A tyrosine near the start of a helix, just past a short loop of proline, aspartate and serines, marks the site where a nanobody is modelled against bacterial phosphoribosyl-ATP pyrophosphatase, an enzyme of histidine biosynthesis.

The target: MSDVLKQLEAVLEERKNADPDSSYVASLHSKGLETILKKVGEEATETVIAAVGGDDGQIVYETADLWFHTMVMLSHKGISHEAVLSELERRFGLSGIEEKASRKG

The starting nanobody: QVQLQESGGGLVQAGGSLRLSCAASGSIHPFHIMGWYRQAPGKQREFVAISLEDRIKYAGSVKGRFTISRDNAKNTVYLQMNSLEPEDTAVYYCNVEQYVVEYWGQGTQVTVSA

Predicted structure:
Amino acid sequence: MSDVLKQLEAVLEERKNADPDSSYVASLHSKGLETILKKVGEEATETVIAAVGGDDGQIVYETADLWFHTMVMLSHKGISHEAVLSELERRFGLSGIEEKASRKG
Amino acid sequence: QVQLQESGGGLVQAGGSLRLSCAASGSIHPFHIMGWYRQAPGKQREFVAISLEDRIKYAGSVKGRFTISRDNAKNTVYLQMNSLEPEDTAVYYCNVEQYVVEYWGQGTQVTVSA
């Protein structure tokens, strides 16, 4: 799973400098941050619509589409997907808070 | 797996028209980029037309004569070729991209006689 995001990030970084007339990713970077952010917002909306509709295949598709465009946003800003994974991992560290509390008890 | 099927090629007199179609199978989702390239005998493949979501671009040699369009529901791209000239004779290839993956069709022959 994490290997897919790493591989995708590598491809997205490579395509950043490709011809915007023949690469979708290059076209997004060429149009700029506001265009990329509109795509993220659109795909978030489509994800919500798919989830309400109950079609599992569509939910997976729209979620992947949202993740894809979020990764393009991160690439545009020079942020690695690993920073997002680290933030999620930090949030799992609630057990460290519980351990701290038991030491004082 | 994505498969591309071109159709609509053939023999036509100069000044005539043809409409090429390229239908994609193996994907139910629209492609981000759909386009056409061509290759005349002994020459390199050259750009003809491209549809990238909300943007359309043409090669200078076909601008005003060719029109690209797409039907996302059918995953099909079209090339309407008007005012055909003998120099338009070539194998025409469909090309599509979804996200980061590119696919090519097998080509369809267009021959324009004087």

Numbering runs sequentially along each chain, not by an antibody scheme. Substitutions are always in the binder, and the residues they touch are the target's. Every structure and outcome here is computed, not measured. Each trial is compared with the working design, the best so far.

In the binder's CDR1, His29 rests against the target's Tyr61, while in CDR2, Lys57 forms a salt bridge with Asp21. How does predicted binding respond to changing histidine 29 to leucine and lysine 57 to asparagine?

Prediction: It becomes far less favourable. No reliable pose emerges, so we cannot read new contacts or blame either substitution alone.

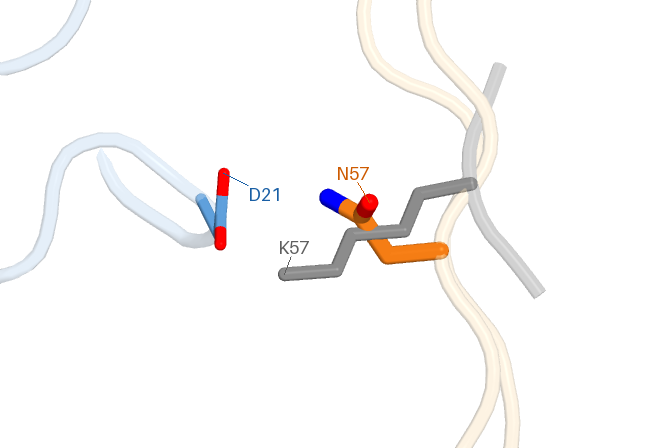
Lysine 57 to asparagine beside Asp21, with the old side chain gray, the new one orange and the target blue. Each close-up shows one of several predicted models, with close polar atoms joined by dashes; the text goes by what most predictions agree on, which may be fewer bonds.

Does histidine 29 to leucine on its own, at that contact with Tyr61, impair modelled binding?

Prediction: Yes, binding is impaired. Leucine still meets Tyr61, but the binder's Tyr99 loses its hydrogen bond to that residue, and its Leu52 leaves Ser27. With nothing to offset them, those losses may explain the decline.

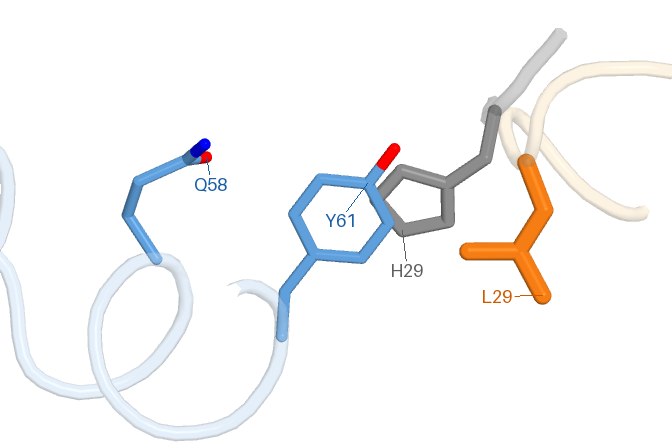
Histidine 29 to leucine, with the target's Gln58 and Tyr61.

The binder's Ile33, in CDR1, lies against Ser22, Ser23 and Tyr24. Its Tyr99, in CDR3, hydrogen-bonds to Tyr61 and Asp65 and leans on Asp65 and Phe68. True or false: isoleucine 33 to tyrosine with tyrosine 99 to methionine would boost predicted affinity.

Prediction: False; affinity goes down. Tyr33 reaches only Ser22, although the binder's Leu52 now touches Tyr24. Met99 fits against Ala64, Asp65 and Phe68 but lacks tyrosine's hydrogen-bonding hydroxyl. Either change could be responsible.

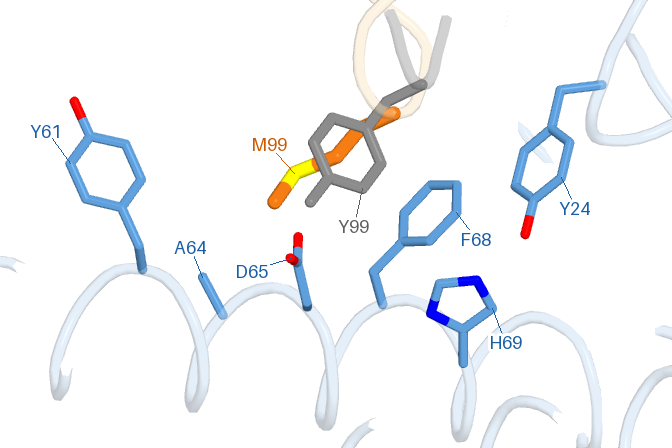
Tyrosine 99 to methionine among the target's Tyr61, Ala64, Asp65 and Phe68.

In CDR1, the binder's His32 touches Tyr24, and we have seen its Lys57 pair with Asp21. Do histidine 32 to asparagine and lysine 57 to arginine undermine the working design's modelled binding?

Prediction: Yes, they undermine it. Yet Asn32 still touches Tyr24 and Arg57 keeps the salt bridge, so the contacts do not explain the result.

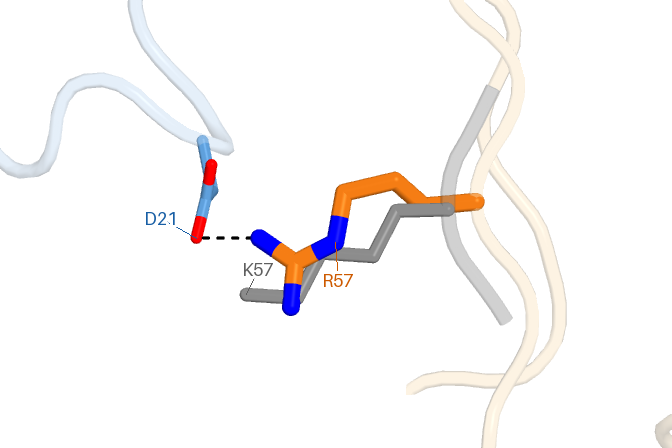
Lysine 57 to arginine beside the target's Asp21.

In CDR2, the binder's Leu52 sits against Ser27 and its Asp54 forms a salt bridge with Lys31. What happens to computed binding with leucine 52 to arginine and aspartate 54 to glutamate?

Prediction: It becomes less favourable. Glu54 keeps the bridge, and Arg52 stays on Ser27 while pairing with Asp21 and hydrogen-bonding to the Pro20 backbone. But the binder's Arg55 loses its own bond to that backbone, so the arginines may be competing.

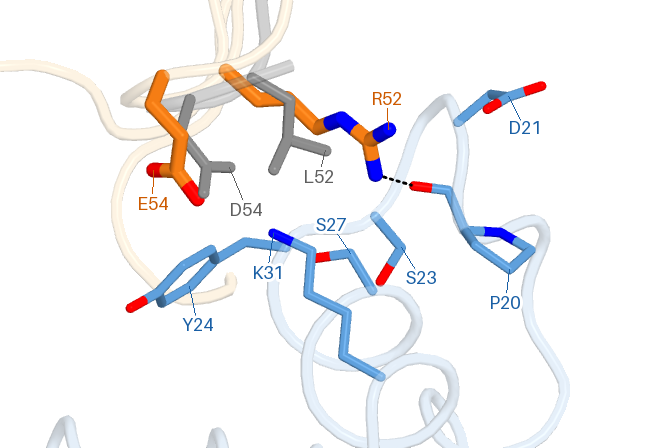
Leucine 52 to arginine and aspartate 54 to glutamate, near the target's Pro20, Asp21, Ser27 and Lys31.

The binder's Glu53, also in CDR2, rests on Tyr24, hydrogen-bonds to it and forms a salt bridge with Lys39. Does glutamate 53 to leucine impair predicted binding?

Prediction: Yes, binding suffers. Leucine keeps the contact with Tyr24 but neither polar interaction, which suggests that the carboxylate supplies something packing cannot replace.

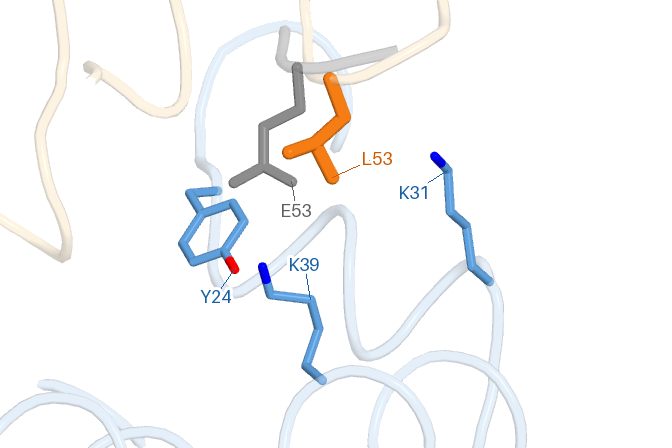
Glutamate 53 to leucine, with the target's Tyr24, Lys31 and Lys39.

In CDR3, the binder's Glu97 pairs with Arg15 and hydrogen-bonds to the Tyr24 backbone. True or false: glutamate 97 to methionine would raise the expected affinity.

Prediction: False; it falls steeply, and the model cannot place the binder with confidence. Methionine has similar reach but no charge, so it probably leaves these polar target groups without a partner.

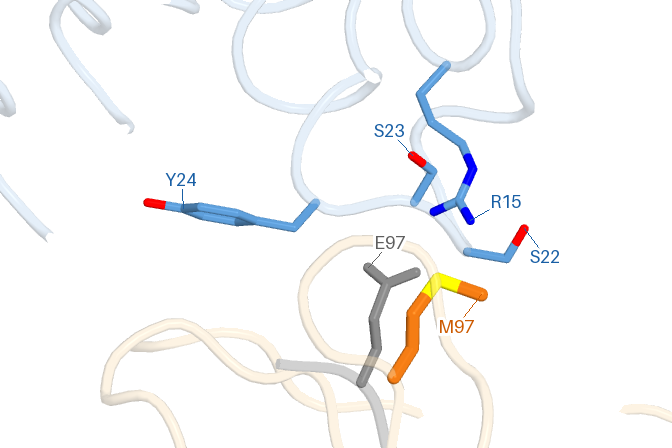
Glutamate 97 to methionine, laid onto the earlier design's pose near the target's Arg15 and Tyr24.

The binder's Ile50, in CDR2, only grazes Asp21 and Ser22, while its Leu52 meets Ser27. Do isoleucine 50 to phenylalanine and leucine 52 to tryptophan erode the working design's predicted binding?

Prediction: Yes, they erode it. Phe50 presses on Asp21 and Trp52 spreads over Tyr24, Ser27 and Lys31, but the binder's Arg55 again loses its bond to Pro20. Together, the large rings may crowd the loop.

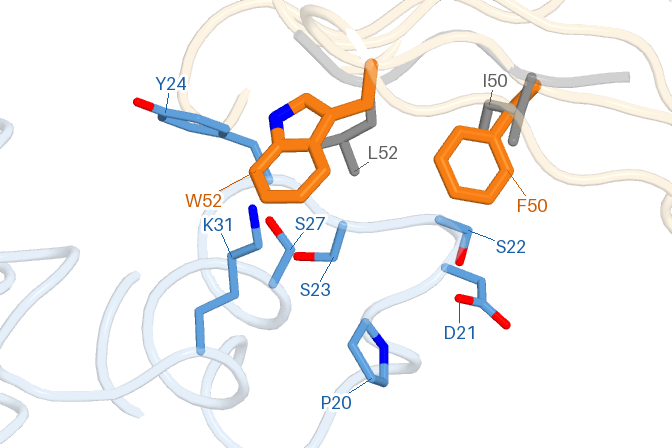
Isoleucine 50 to phenylalanine and leucine 52 to tryptophan, along the target's Pro20 to Tyr24, Ser27 and Lys31.

Return to the binder's Glu97, partner of Arg15 and the Tyr24 backbone. How is the computed favourability of binding affected by glutamate 97 to isoleucine?

Prediction: It drops sharply, with no dependable pose. Branched or unbranched, a hydrophobic side chain seems a poor stand-in for this carboxylate.

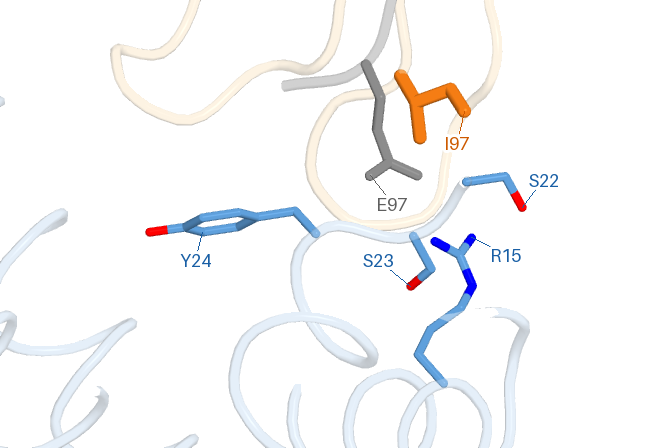
Glutamate 97 to isoleucine, laid onto the earlier design's pose near the target's Arg15 and Tyr24.

Recall the binder's His29 on Tyr61, and its Glu53 engaging Tyr24 and Lys39. Do histidine 29 to tyrosine and glutamate 53 to arginine impair modelled binding?

Prediction: Yes, binding weakens. Tyr29 stays on Tyr61 and adds a hydrogen bond to Gln58, but Arg53 gives up Tyr24 and brings a positive charge close to Lys39. Repulsion is a plausible cause, though this pair cannot isolate it.

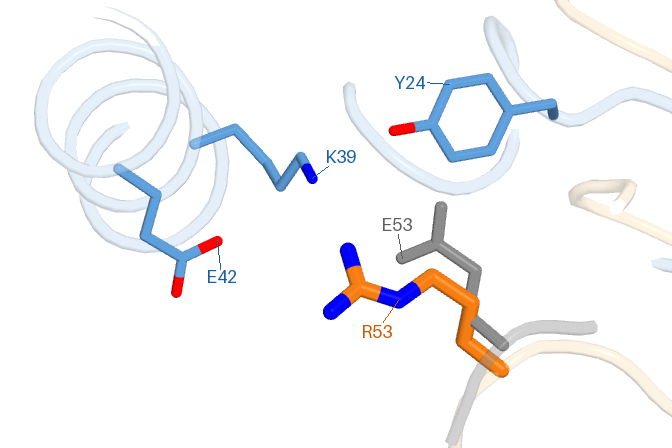
Glutamate 53 to arginine, with the target's Tyr24, Lys39 and Glu42.

The binder's Glu97 reaches Arg15 and Tyr24, and its Tyr99 engages Tyr61, Asp65 and Phe68. True or false: glutamate 97 to aspartate with tyrosine 99 to phenylalanine would boost predicted affinity.

Prediction: False; affinity drops a long way, and the pose is uncertain. Aspartate may be too short despite its charge, or phenylalanine may miss the hydroxyl, or both.

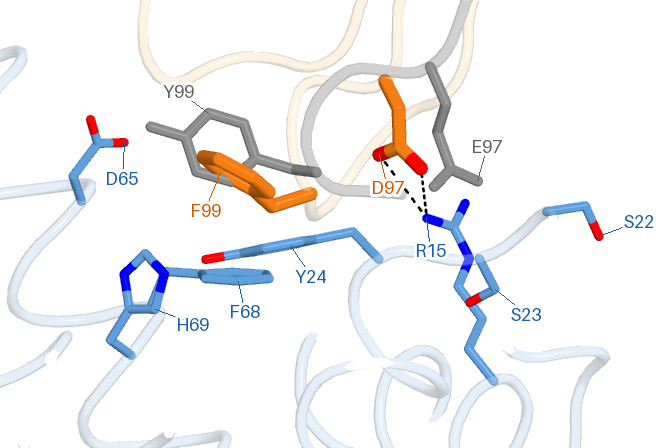
Glutamate 97 to aspartate and tyrosine 99 to phenylalanine, with the target's Arg15, Tyr24, Asp65 and Phe68.

Does leucine 52 to phenylalanine, at the binder's contact with Ser27, undermine the working design's computed binding?

Prediction: No, it roughly keeps pace, but is not adopted. Phe52 touches both Ser27 and Asp21, while the binder's Ile33 loses Ser22 and its Arg55 nears the like-charged Lys31. Gains and losses appear to cancel.

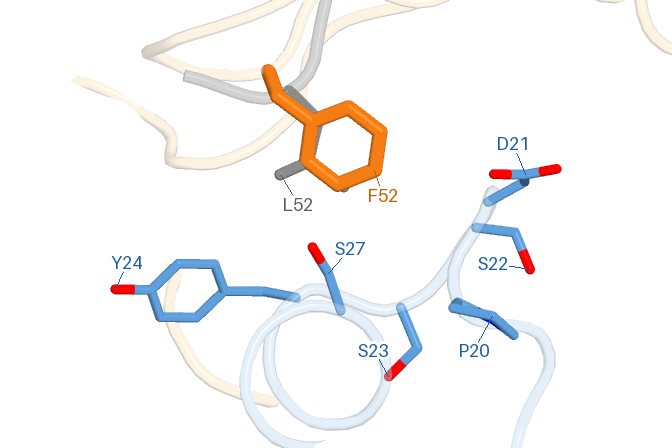
Leucine 52 to phenylalanine, with the target's Asp21, Ser22 and Ser27.

The binder's Ile50 skims Asp21 and Ser22. Its Val100, in CDR3, nestles against Val11 and Phe68, with a backbone hydrogen bond to Arg15. How does predicted binding fare with isoleucine 50 to lysine and valine 100 to aspartate?

Prediction: It fares far worse, and no convincing pose is found. Burying a carboxylate against hydrophobic residues is probably costly, though the lysine may contribute.

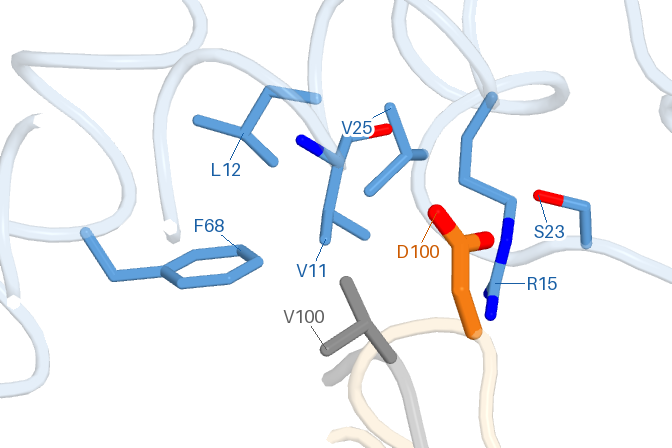
Valine 100 to aspartate, laid onto the earlier design's pose near the target's Val11, Arg15 and Phe68.

With the binder's Lys57 on Asp21 and its Val100 against Val11 and Phe68, do lysine 57 to arginine and valine 100 to tyrosine impair expected binding?

Prediction: Yes, severely, leaving no trustworthy pose. Tyrosine may be too large for valine's niche, but Arg57 has also appeared in another weaker variant, so the cause stays open.

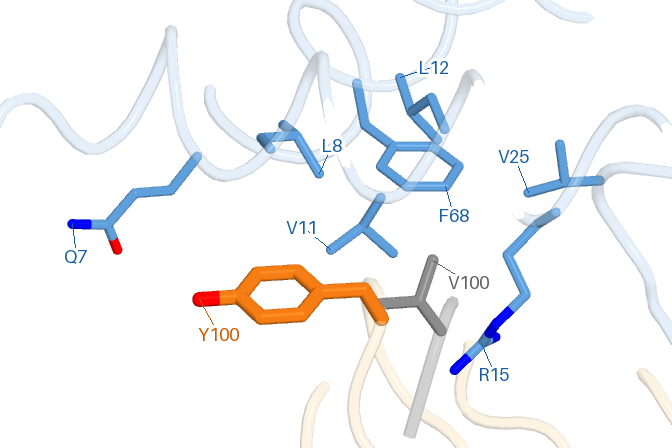
Valine 100 to tyrosine, with the target's Val11, Leu12, Arg15 and Phe68.

The binder's Ile33 covers Ser22, Ser23 and Tyr24, and its Lys57 pairs with Asp21. True or false: isoleucine 33 to valine with lysine 57 to asparagine would boost modelled affinity.

Prediction: True, affinity goes up, and both substitutions enter the working design. Val33 touches only Tyr24 and Asn57 just brushes Asp21, but the binder's Ile50 and Leu52 now settle against Ser22. The smaller side chains may let the surfaces fit more closely, outweighing the lost salt bridge.

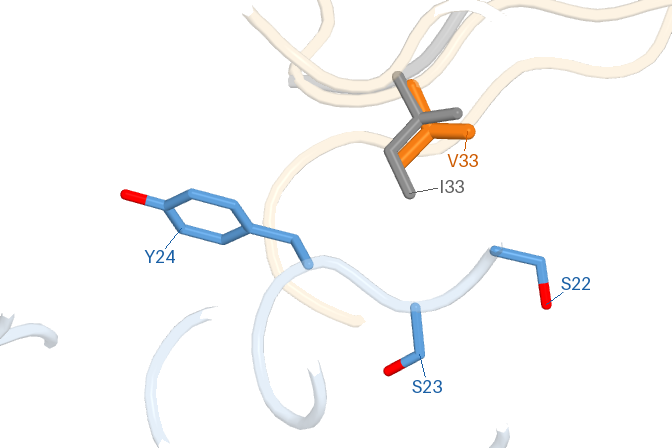
Isoleucine 33 to valine, beside the target's Ser22, Ser23 and Tyr24.

The binder's Ile50 now lies against Ser22. Does isoleucine 50 to asparagine undermine this working design's predicted binding?

Prediction: No, it builds on it, and is carried forward. Asn50 hydrogen-bonds to the Asp21 backbone, so a compact amide seems to suit this polar loop better than a hydrocarbon.

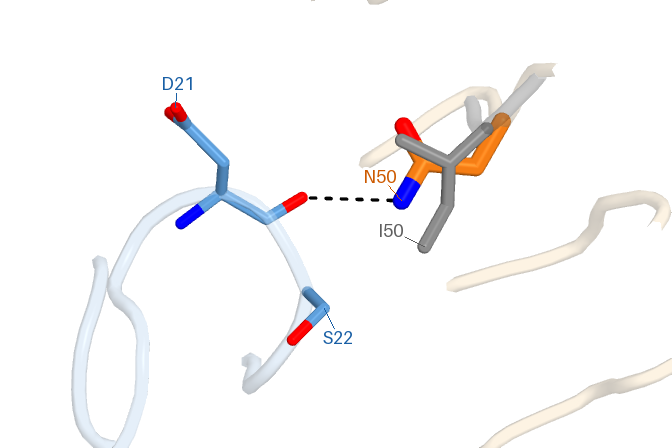
Isoleucine 50 to asparagine, with the target's Asp21 and Ser22.

In CDR1, the binder's Ile28 makes no lasting contact, while its His29 rests on Tyr61. How is computed binding affected by isoleucine 28 to aspartate and histidine 29 to leucine?

Prediction: It becomes more favourable, and both are kept. Both residues lie against Tyr61, and the Asp28 backbone hydrogen-bonds to it, perhaps offsetting the bond that the binder's Tyr99 again loses there. Leu29 alone was unfavourable earlier, so its effect apparently depends on its neighbour or the intervening substitutions.

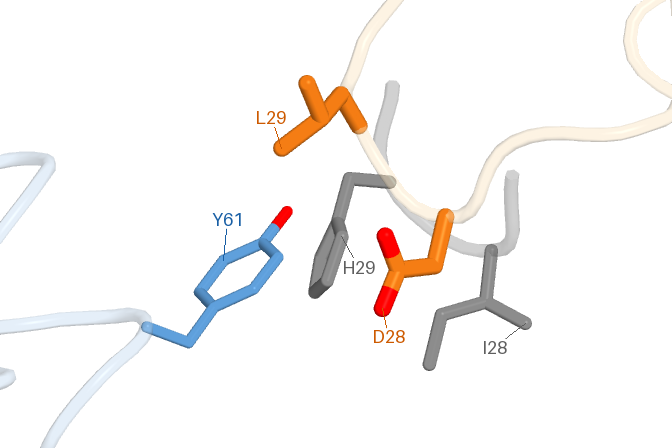
Isoleucine 28 to aspartate and histidine 29 to leucine, beside the target's Tyr61.

The best design therefore carries Asp28, Leu29, Val33, Asn50 and Asn57. It is predicted to bind far better than the starting nanobody, with a confidently modelled interface.

Its sequence: QVQLQESGGGLVQAGGSLRLSCAASGSDLPFHVMGWYRQAPGKQREFVANSLEDRINYAGSVKGRFTISRDNAKNTVYLQMNSLEPEDTAVYYCNVEQYVVEYWGQGTQVTVSA

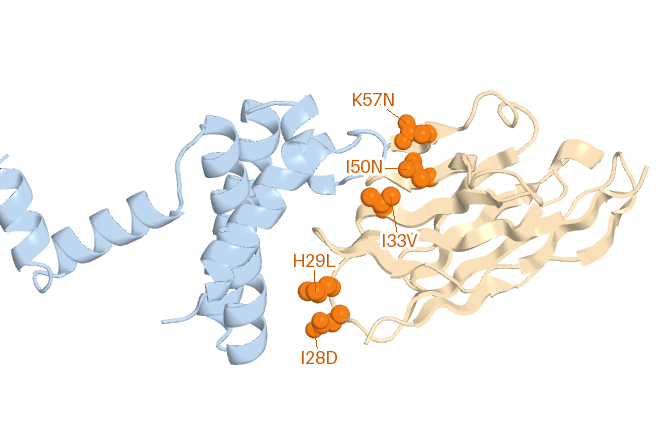
The final complex, with the target pale blue, the binder pale orange and side chains that differ from the start as orange spheres.

So what does this target want? In the binder's CDR3, the predictions favour glutamate at 97, which ends up bonded to the Tyr24 backbone, though no longer paired with Arg15. With evidence only from paired substitutions, they also favour tyrosine at 99 against Asp65 and Phe68, and a small hydrophobic valine at 100 against Val11 and Phe68.

In CDR2, they favour glutamate at 53 facing Tyr24 and Lys39, leucine or phenylalanine at 52 over Ser27, and Arg55 engaging Pro20 and Asp21. Asparagines at 50 and 57 end up bonded to the Asp21 backbone. In CDR1, the preferred arrangement has Asp28 and Leu29 together on Tyr61, His32 on Tyr24 and valine at 33, the latter tested only alongside Asn57.

The predictions argue against hydrophobic replacements at binder positions 53 and 97 and, more tentatively, against positive charge facing Lys39, charge or bulk at 100, and several large side chains crowding the target's Pro20 to Ser23 loop.